Scientist: A lone tryptophan sits on a strand beside the helices of this site on the transcriptional regulator MraZ, from Alphaproteobacteria. What does a 64-residue minibinder need to fit there?

The target sequence is: MRFVSTYDAGLDEKRRVTLPADFRSSLRSGRDGADHIRVWPGDGGWLEAADDDFIAALSQSAEDLAQDDPEAAEAATLAILGGSRKLALDGAGRIVLPEAFVAHATLGDRVSFIGLGPYFRIATPEIAASMAHAARDRTAPTKARIFAMARRKVREGGAG

The starting binder is: SRFRFRAFRRDDRLYYRYEDDDGDYMIAFLERDGRTATLYFLFFDKNGRLIAFLSFFFDIFFSS

This is the structural model for those sequences.
Amino acid sequence: MRFVSTYDAGLDEKRRVTLPADFRSSLRSGRDGADHIRVWPGDGGWLEAADDDFIAALSQSAEDLAQDDPEAAEAATLAILGGSRKLALDGAGRIVLPEAFVAHATLGDRVSFIGLGPYFRIATPEIAASMAHAARDRTAPTKARIFAMARRKVREGGAG
Amino acid sequence: SRFRFRAFRRDDRLYYRYEDDDGDYMIAFLERDGRTATLYFLFFDKNGRLIAFLSFFFDIFFSS
């Protein structure tokens, strides 16, 4: 897993924030050393973020999954790419968050970076704490549990 | 011997699988409901434990 742990940081008056050192060191762009990240609005009050290789893999999967439905393929690709921004890291490992992203996640002067393995989120510390609390709920059937059952059948049938 | 993509069908749904060098893998699929759809990405560690999940909900774009 590439992005693990939760880190808090300050968001300054110019909307600059320093990436955690462990996250910065884990970035890949298909070249040596990454000088940017991809960021897009989440479907809740947070931002999703990753490197170019991750975004490229998502986009390719979308095209392949909908190859027999060109309208769906185009819409899926636009949903992934159309809202994303390429944010440069400066020499200190800082990025500048667009105003629209700060508004989407309702960010104040403190943010949390939440590692999720292959990607990470940027949210308020309050939302980050809420995510940690919700993640402990394993007792109810959910879409994630339904997908885990499908995953097990897929893994057994799709190995190789 | 890393697999980039492996497509397969189950219950009339197309699935894609991607596996990295560590054995961690992703399963993706599209769930359509009329003019809307949701694209799901499920991320598993090498032992099959779900570690993350990402989805995109969208209206299907008409091109004709």
């Amino acid at each position: 897993m590439r992005f693990v742990s939760t880190y808090d940081a300050g968001l300054d008056e110019k909307r600059r924030v320093t990436l955690p050192a462990d996250f910065r060191s884990s970035l890949r762009s298909g070249r040596d050393g990454a000088d940017h990240i991809r960021v897009w609005p989440g479907d809740g009050g947070w931002l999703e973020a990753a490197d170019d290789d991750f975004i490229a893999a998502l986009s390719q999967s979308a095209e392949d999954l909908a190859q027999d439905d060109p309208e769906a393929a185009e819409a899926a690709t636009l949903a992934i790419l159309g809202g994303s921004r390429k944010l440069a890291l400066d020499g200190a490992g800082r990025i500048v968050l667009p105003e629209a992203f700060v508004a989407h996640a309702t960010l104040g002067d403190r943010v949390s970076f939440i590692g999720l393995g292959p990607y990470f989120r940027i949210a308020t510390p309050e939302i980050a704490a809420s995510m940690a609390h919700a993640a402990r709920d394993r007792t109810a059937p959910t879409k994630a549990r339904i997908f885990a059952m499908a995953r097990r059948k897929v893994r057994e049938g799709g190995a190789g | 011997s890393r697999f980039r993509f492996r497509a397969f069908r189950r219950d009339d749904r197309l699935y894609y699988r991607y596996e990295d060098d560590d054995g961690d893998y992703m399963i993706a699929f599209l769930e359509r409901d009329g003019r809307t759809a949701t694209l799901y990405f499920l991320f598993f560690d090498k032992n099959g434990r779900l570690i993350a999940f990402l989805s995109f909900f969208f209206d299907i774009f008409f091109s004709s």

Colleague: Every structure and binding outcome here comes from computational prediction, with nothing measured. Each trial makes substitutions in the parent sequence, meaning the best binder so far, and is compared with it.

Scientist: The first trial has F43W and F58I, both on strands. Phe43 touches the target's Phe54, Pro118 and Tyr119, and Phe58 its Ala75, Ala76 and Ala79. What do they do to the strength of the complex?

Colleague: They weaken it, in the prediction. The binder has no reliable placement. Tryptophan may crowd its patch, or isoleucine may cover the alanines poorly.

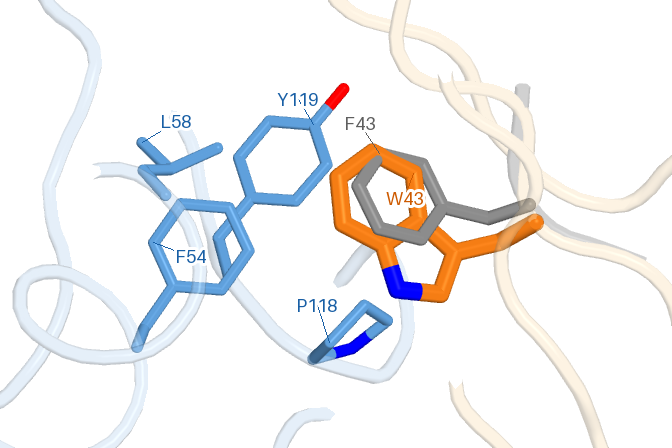
F43W is shown with the old side chain gray, the new one orange, and target Phe54, Leu58, Pro118 and Tyr119 blue. Only one of the repeated predictions is pictured each time, with dashes for its possible hydrogen bonds; only those that persist from model to model count as bonds in the text.

Scientist: Strand residue Leu14 rests on target Leu65, and loop residue Ile60 on target Glu71 and Ala72. Which bin takes L14A with I60L: stronger binder, weaker binder, or no change?

Colleague: Essentially no predicted change, so the parent sequence stays. Both positions keep their partners, and binder Arg10 gains a salt bridge to target Glu156. These aliphatic replacements seem tolerated.

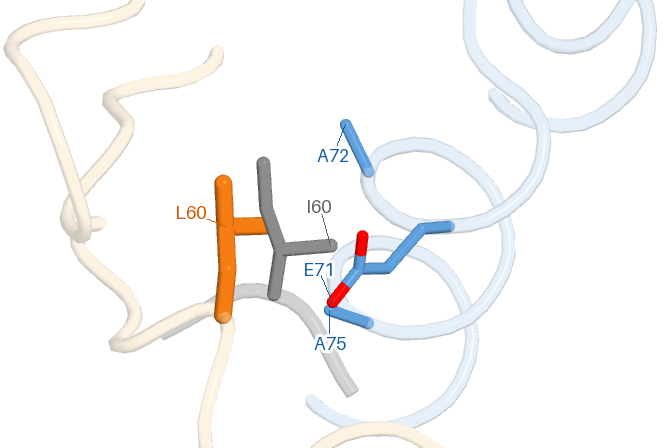
I60L is shown beside target Glu71, Ala72 and Ala75.

Scientist: Loop residue Leu50 has no steady partner, while strand residue Leu54 meets target Glu48, Phe54 and Tyr119. In which direction do L50V and L54V push binding?

Colleague: Downward, as modelled, with no dependable pose. The shorter valine may fall short of the target's rings from position 54, though the loop substitution could also contribute.

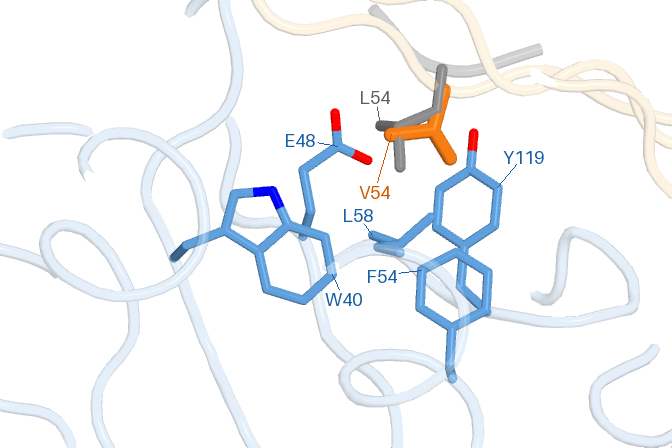
L54V is shown among target Trp40, Glu48, Phe54, Leu58 and Tyr119.

Scientist: On the binder's strands, Tyr40 makes no lasting contact, and Phe56 lies against target Trp40, Leu58 and Ile80. Characterise the effect of Y40L with F56Q.

Colleague: Unfavourable: predicted binding suffers, and the pose is uncertain. Polar glutamine is probably a poor match for that hydrophobic patch, but its effect isn't isolated.

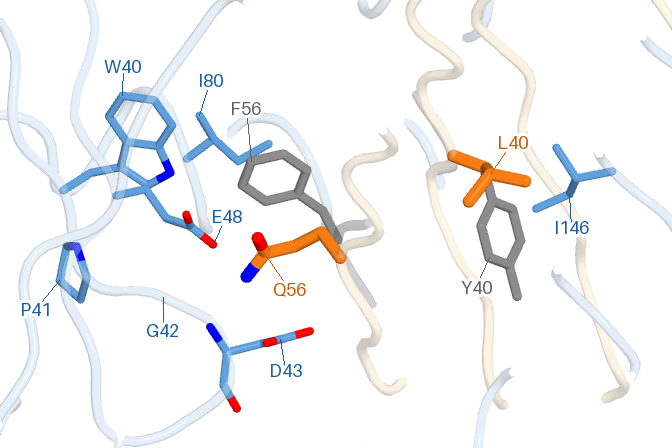
F56Q and Y40L are shown with target residues including Trp40, Ile80 and Ile146.

Scientist: Strand residue Tyr16 touches target Asp64 and Leu65, and Leu54 still meets target Glu48, Phe54 and Tyr119. What do Y16V and L54F do to the complex?

Colleague: They are predicted to strengthen it, and both enter the parent sequence. Val16 keeps the same partners, while the binder's new Phe54 adds target Trp40 and Leu58. Binder Leu14 reaches target Asp68, and Tyr18 hydrogen-bonds to the target's Gln60 backbone, though Phe43 loses target Tyr119 and Phe56 loses target Leu58. A larger ring plausibly fills this aromatic patch better, consistent with the L54V trial, but Y16V may share the credit.

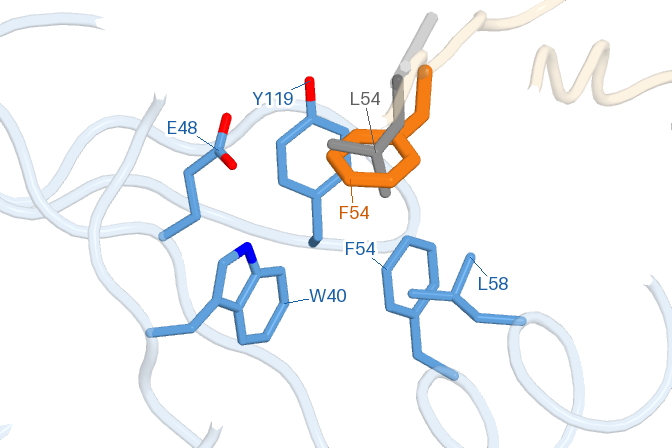
L54F is shown among target Trp40, Glu48, Phe54, Leu58 and Tyr119.

Scientist: Now take Y15R, R32K and F56W, all on strands. Tyr15 grazes target Met149, Arg32 pairs with target Asp69 and Glu71, and Phe56 touches target Ala79 and Ile80. Stronger binder, weaker binder, or no change?

Colleague: A much weaker binder by prediction, with no trustworthy placement. Tryptophan may be too bulky, or lysine may span the acids less well than arginine; the cause is unresolved.

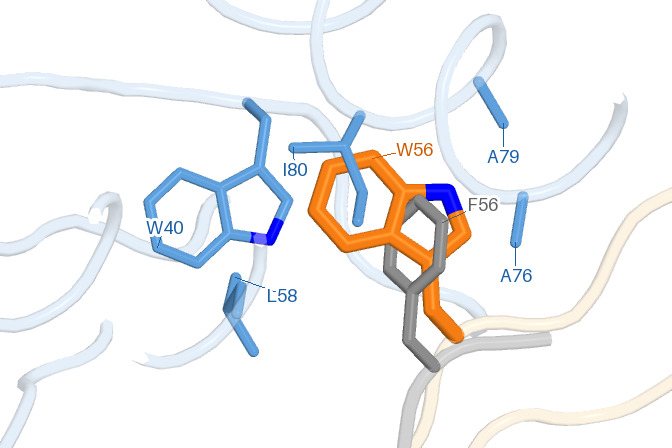
F56W is shown with target Trp40, Leu58, Ala76, Ala79 and Ile80.

Scientist: Loop residue Phe61 only brushes target Glu71. Which way does F61K push binding?

Colleague: Nowhere much; predicted binding stays put, as does the parent sequence. Lys61 finds no steady partner. Binder Arg32 adds packing against target Asp69, while Tyr18 loses target Gln60 and Ser61. Position 61 probably contributes little.

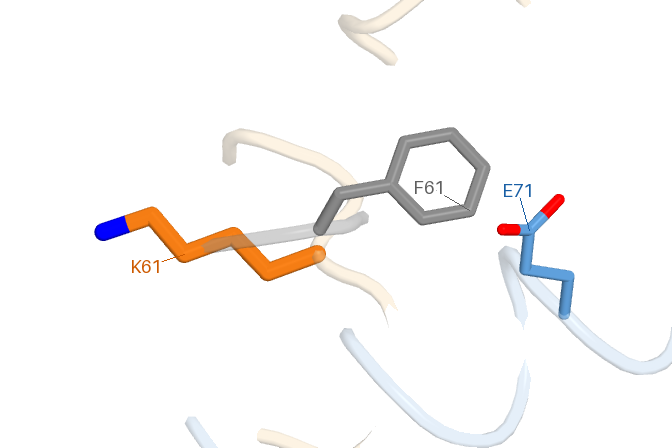
F61K is shown near target Glu71.

Scientist: Arg9, on the binder's first strand, forms a salt bridge with target Asp68. How would you characterise R9Y?

Colleague: Very unfavourable: computed binding suffers greatly, and no clear pose emerges. Neutral tyrosine cannot replace the charge pair, which suggests that this bridge helps anchor the binder.

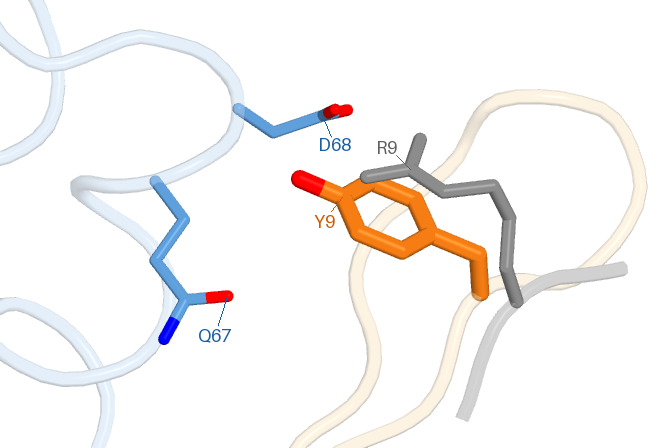
R9Y is laid onto the parent sequence's pose beside target Gln67 and Asp68.

Scientist: Along one binder strand, Phe41 contacts target Leu58 and Ser61, and Phe43 contacts target Phe54 and Pro118. What do F41Y and F43A do to the complex?

Colleague: They weaken it, as modelled. Tyr41 keeps only Leu58, Ala43 has no stable contact, and binder Leu30 shifts from target Asp69 to Leu65. Losing the ring at 43 is a likely cost, although the added hydroxyl at 41 could matter too.

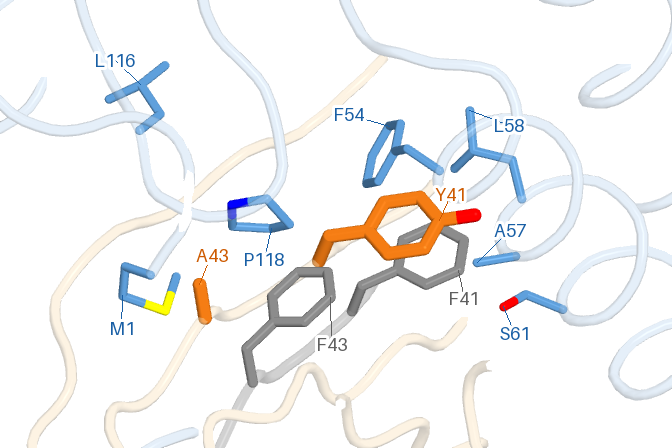
F41Y and F43A are shown with target residues including Phe54, Leu58, Ser61 and Pro118.

Scientist: Strand residues Phe5 and Leu42 respectively lean on target Gln60 and skim target Ala150. Sort F5K with L42I: stronger, weaker, or unchanged?

Colleague: Stronger, in the prediction, and both carry forward. Lys5 forms a salt bridge with target Asp64, and Ile42 meets target Ile146. Target Arg145 pairs with binder Glu31 but also lies near binder Arg13, and Tyr18 loses target Gln60 and Ser61. Lysine plausibly suits the acidic helix, though neither substitution is tested alone.

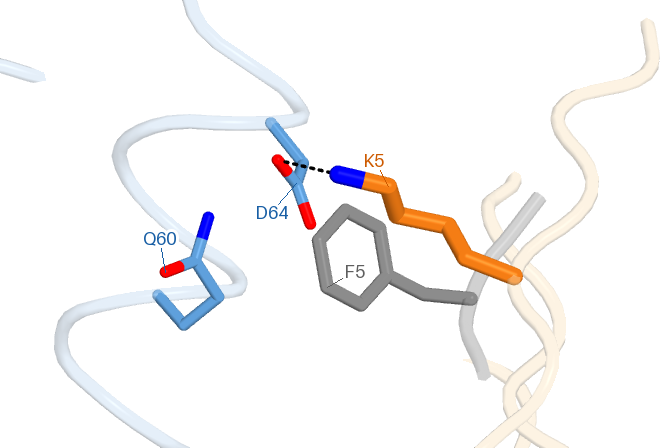
F5K is shown beside target Gln60 and Asp64.

Scientist: That strand residue, Arg13, sits close to the like charge of target Arg145. In which direction does R13W push binding?

Colleague: Sharply downward, by prediction, leaving the pose unsettled. The contacts don't explain this, since removing a repulsion would ordinarily help.

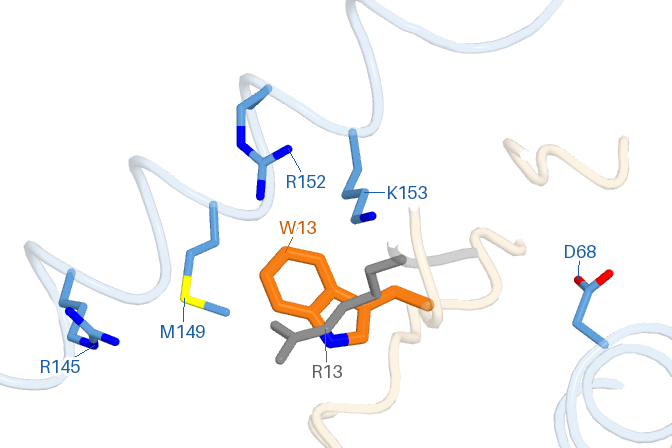
R13W is shown with target Asp68, Arg145, Met149, Arg152 and Lys153.

Scientist: Loop residue Ile60 now rests against target Glu71, Ala72 and Ala75. Characterise the effect of I60W.

Colleague: Strongly unfavourable: predicted binding suffers badly. Trp60 keeps those neighbours, but target Arg145 loses both its bridge to binder Glu31 and its proximity to Arg13. Since leucine appears tolerated at 60, the much larger ring may shift how the binder sits.

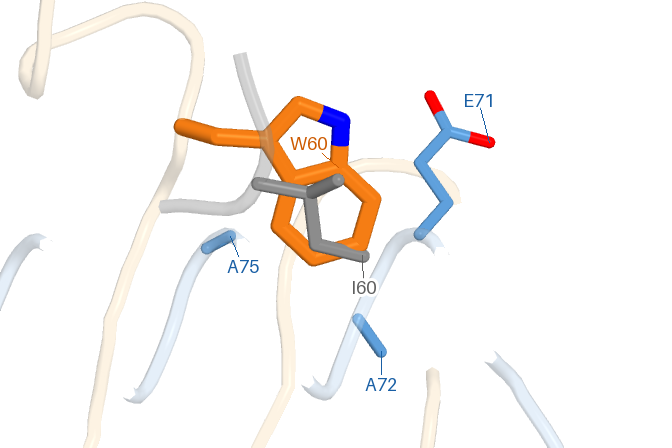
I60W is shown against target Glu71, Ala72 and Ala75.

Scientist: Leu50, in its loop, now touches target Phe147. What does L50P do to the strength of the complex?

Colleague: It strengthens the modelled complex and joins the parent sequence. Pro50 keeps that contact, binder Ile42 also reaches Phe147, and binder Arg13 is no longer close to target Arg145. Proline restricts the backbone, so it may hold the loop in a shape suited to this helix.

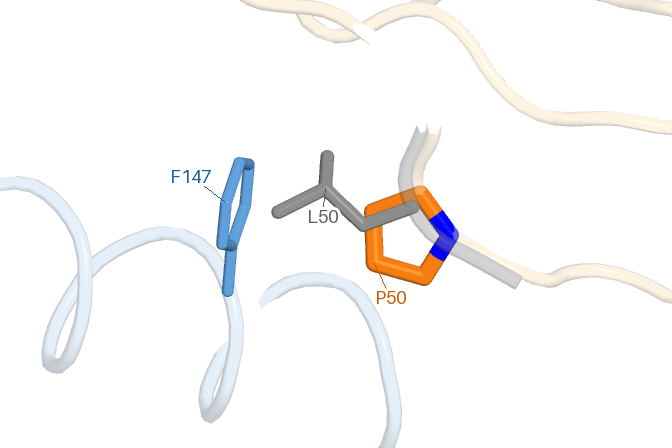
L50P is shown beside target Phe147.

Scientist: Consider Y40V, I51L and F62S. Strand residue Tyr40 now contacts target Ile146, while strand residue Ile51 and loop residue Phe62 graze target Met1 and Leu78 respectively. Stronger binder, weaker binder, or no change?

Colleague: A stronger binder, as predicted, and all three are kept. Val40 and Ser62 lack steady partners, and Leu51 still grazes Met1. Binder Arg35 gains a salt bridge to target Glu71 and Phe8 reaches target Gly157, while Phe29 and Phe53 lose target Met149 and Ile146 respectively. Shedding bulk may let the binder settle differently, but the contacts give no clear explanation.

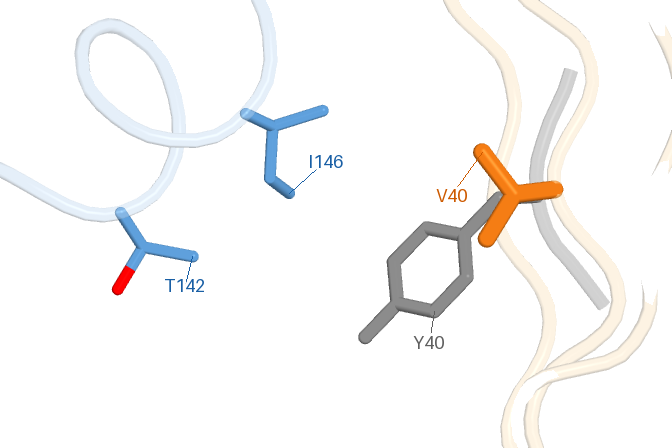
Y40V is shown near target Thr142 and Ile146.

Scientist: On the strands, Arg10 touches target Lys153 and pairs with its Glu156, and Tyr25 brushes target Arg155. Loop residue Gly48 makes a backbone hydrogen bond to target Arg151. Which way do R10D, Y25F and G48A push binding?

Colleague: Downward, in the prediction. Asp10 pairs with target Arg145 and touches its Met149. Phe25 and Ala48 both meet target Ala150 and Val154, and Ala48 touches Arg151 without the hydrogen bond. Among other shifts, binder Phe8 and Ile27 lose target Gly157 and Val154 respectively. The new contacts may not repay the original polar links.

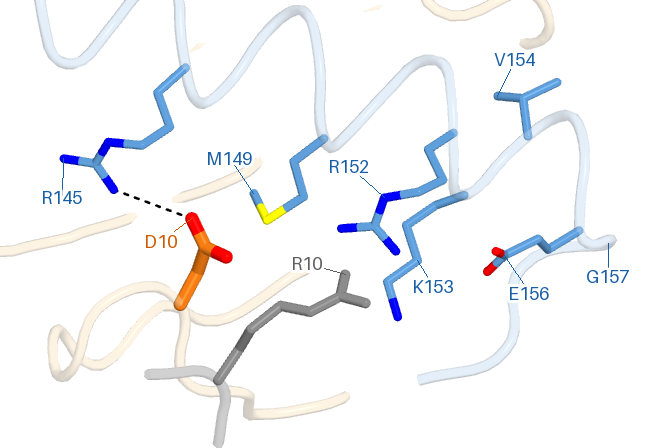
R10D is shown with target residues including Arg145, Met149, Lys153 and Glu156.

Scientist: Strand residue Phe29 skims target Leu65, and Phe41 now nestles against target Phe54, Leu58 and Ser61. Characterise F29T with F41K.

Colleague: Very unfavourable: expected binding drops steeply, with no credible pose. Lysine probably brings an unpaired charge into a hydrophobic patch, although F29T could also hurt.

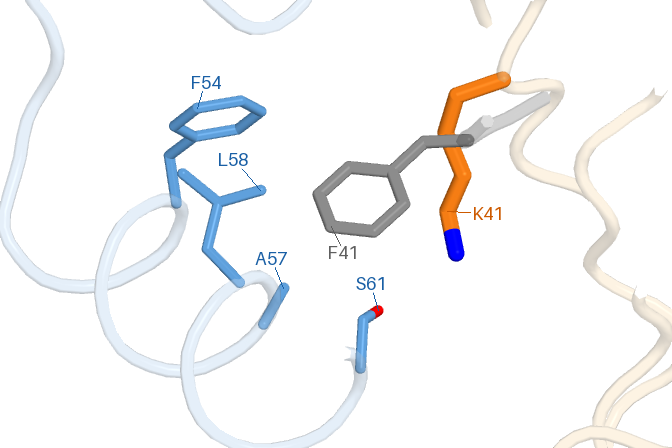
F41K is shown with target Phe54, Ala57, Leu58 and Ser61.

Scientist: Strand residue Ala7 has no steady partner, Arg10 meets target Lys153 and Glu156, and Phe41 covers that same patch. What do A7S, R10D and F41K do to the complex?

Colleague: They weaken it greatly, as computed, and the binder cannot be placed reliably. Lys41 is again suspect, though reversing the charge near Glu156 may add to the damage.

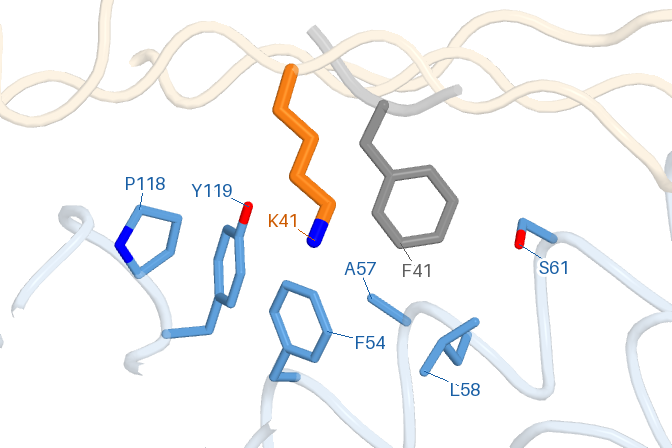
F41K is laid onto the parent sequence's pose near target residues including Phe54, Leu58, Ser61 and Tyr119.

Scientist: With Tyr25 brushing target Arg155, and Phe41 on target Phe54, Leu58 and Ser61, which bin takes Y25F plus F41K: stronger, weaker, or unchanged?

Colleague: Far weaker by prediction, again without a dependable pose. F41K never appears alone, but it is the common thread, whereas the variant with R10D, Y25F and G48A retains a pose.

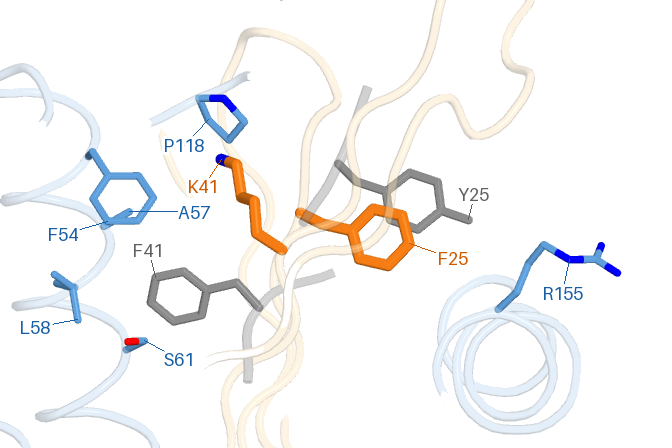
F41K and Y25F are laid onto the parent sequence's pose near target residues including Phe54, Leu58, Ser61 and Arg155.

Scientist: Which design comes out best overall?

Colleague: The one carrying F5K, Y16V, Y40V, L42I, L50P, I51L, L54F and F62S. It is predicted to bind far better than the start, with a confidently modelled interface.

Its sequence is: SRFRKRAFRRDDRLYVRYEDDDGDYMIAFLERDGRTATLVFIFFDKNGRPLAFFSFFFDIFSSS

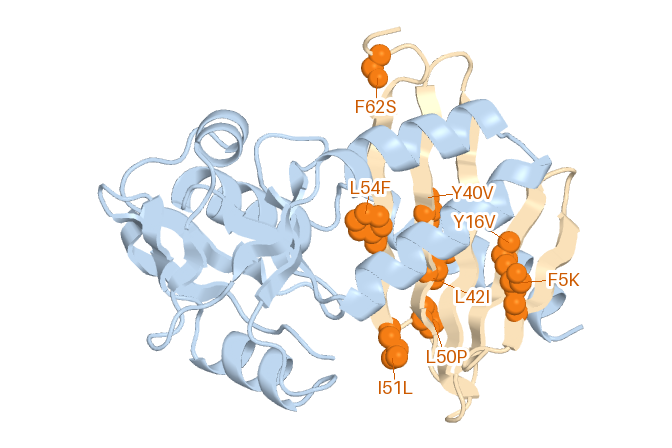
The whole final complex is shown with the target pale blue, the binder pale orange, and side chains that differ from the start as orange spheres.

Scientist: So what does this target want from a binder?

Colleague: The predictions favour strands presenting phenylalanines at binder positions 41, 43, 54 and 56 to the hydrophobic surface around target Trp40, Phe54, Leu58, Ile80, Pro118 and Tyr119, with Phe58 covering the nearby alanines. Along the acidic edge they favour positive side chains: binder Arg9 against target Asp68 most clearly, with Lys5 against target Asp64, and Arg32 and Arg35 near target Asp69 and Glu71. In the binder's loops they favour proline at 50 and a medium aliphatic side chain at 60.

They disfavour tryptophan at 13 or 60 and tyrosine at 9. Less certainly, because these substitutions come in combinations, they also argue against lysine at 41, smaller side chains at 43 or 54, glutamine at 56, and tryptophan at 43 or 56.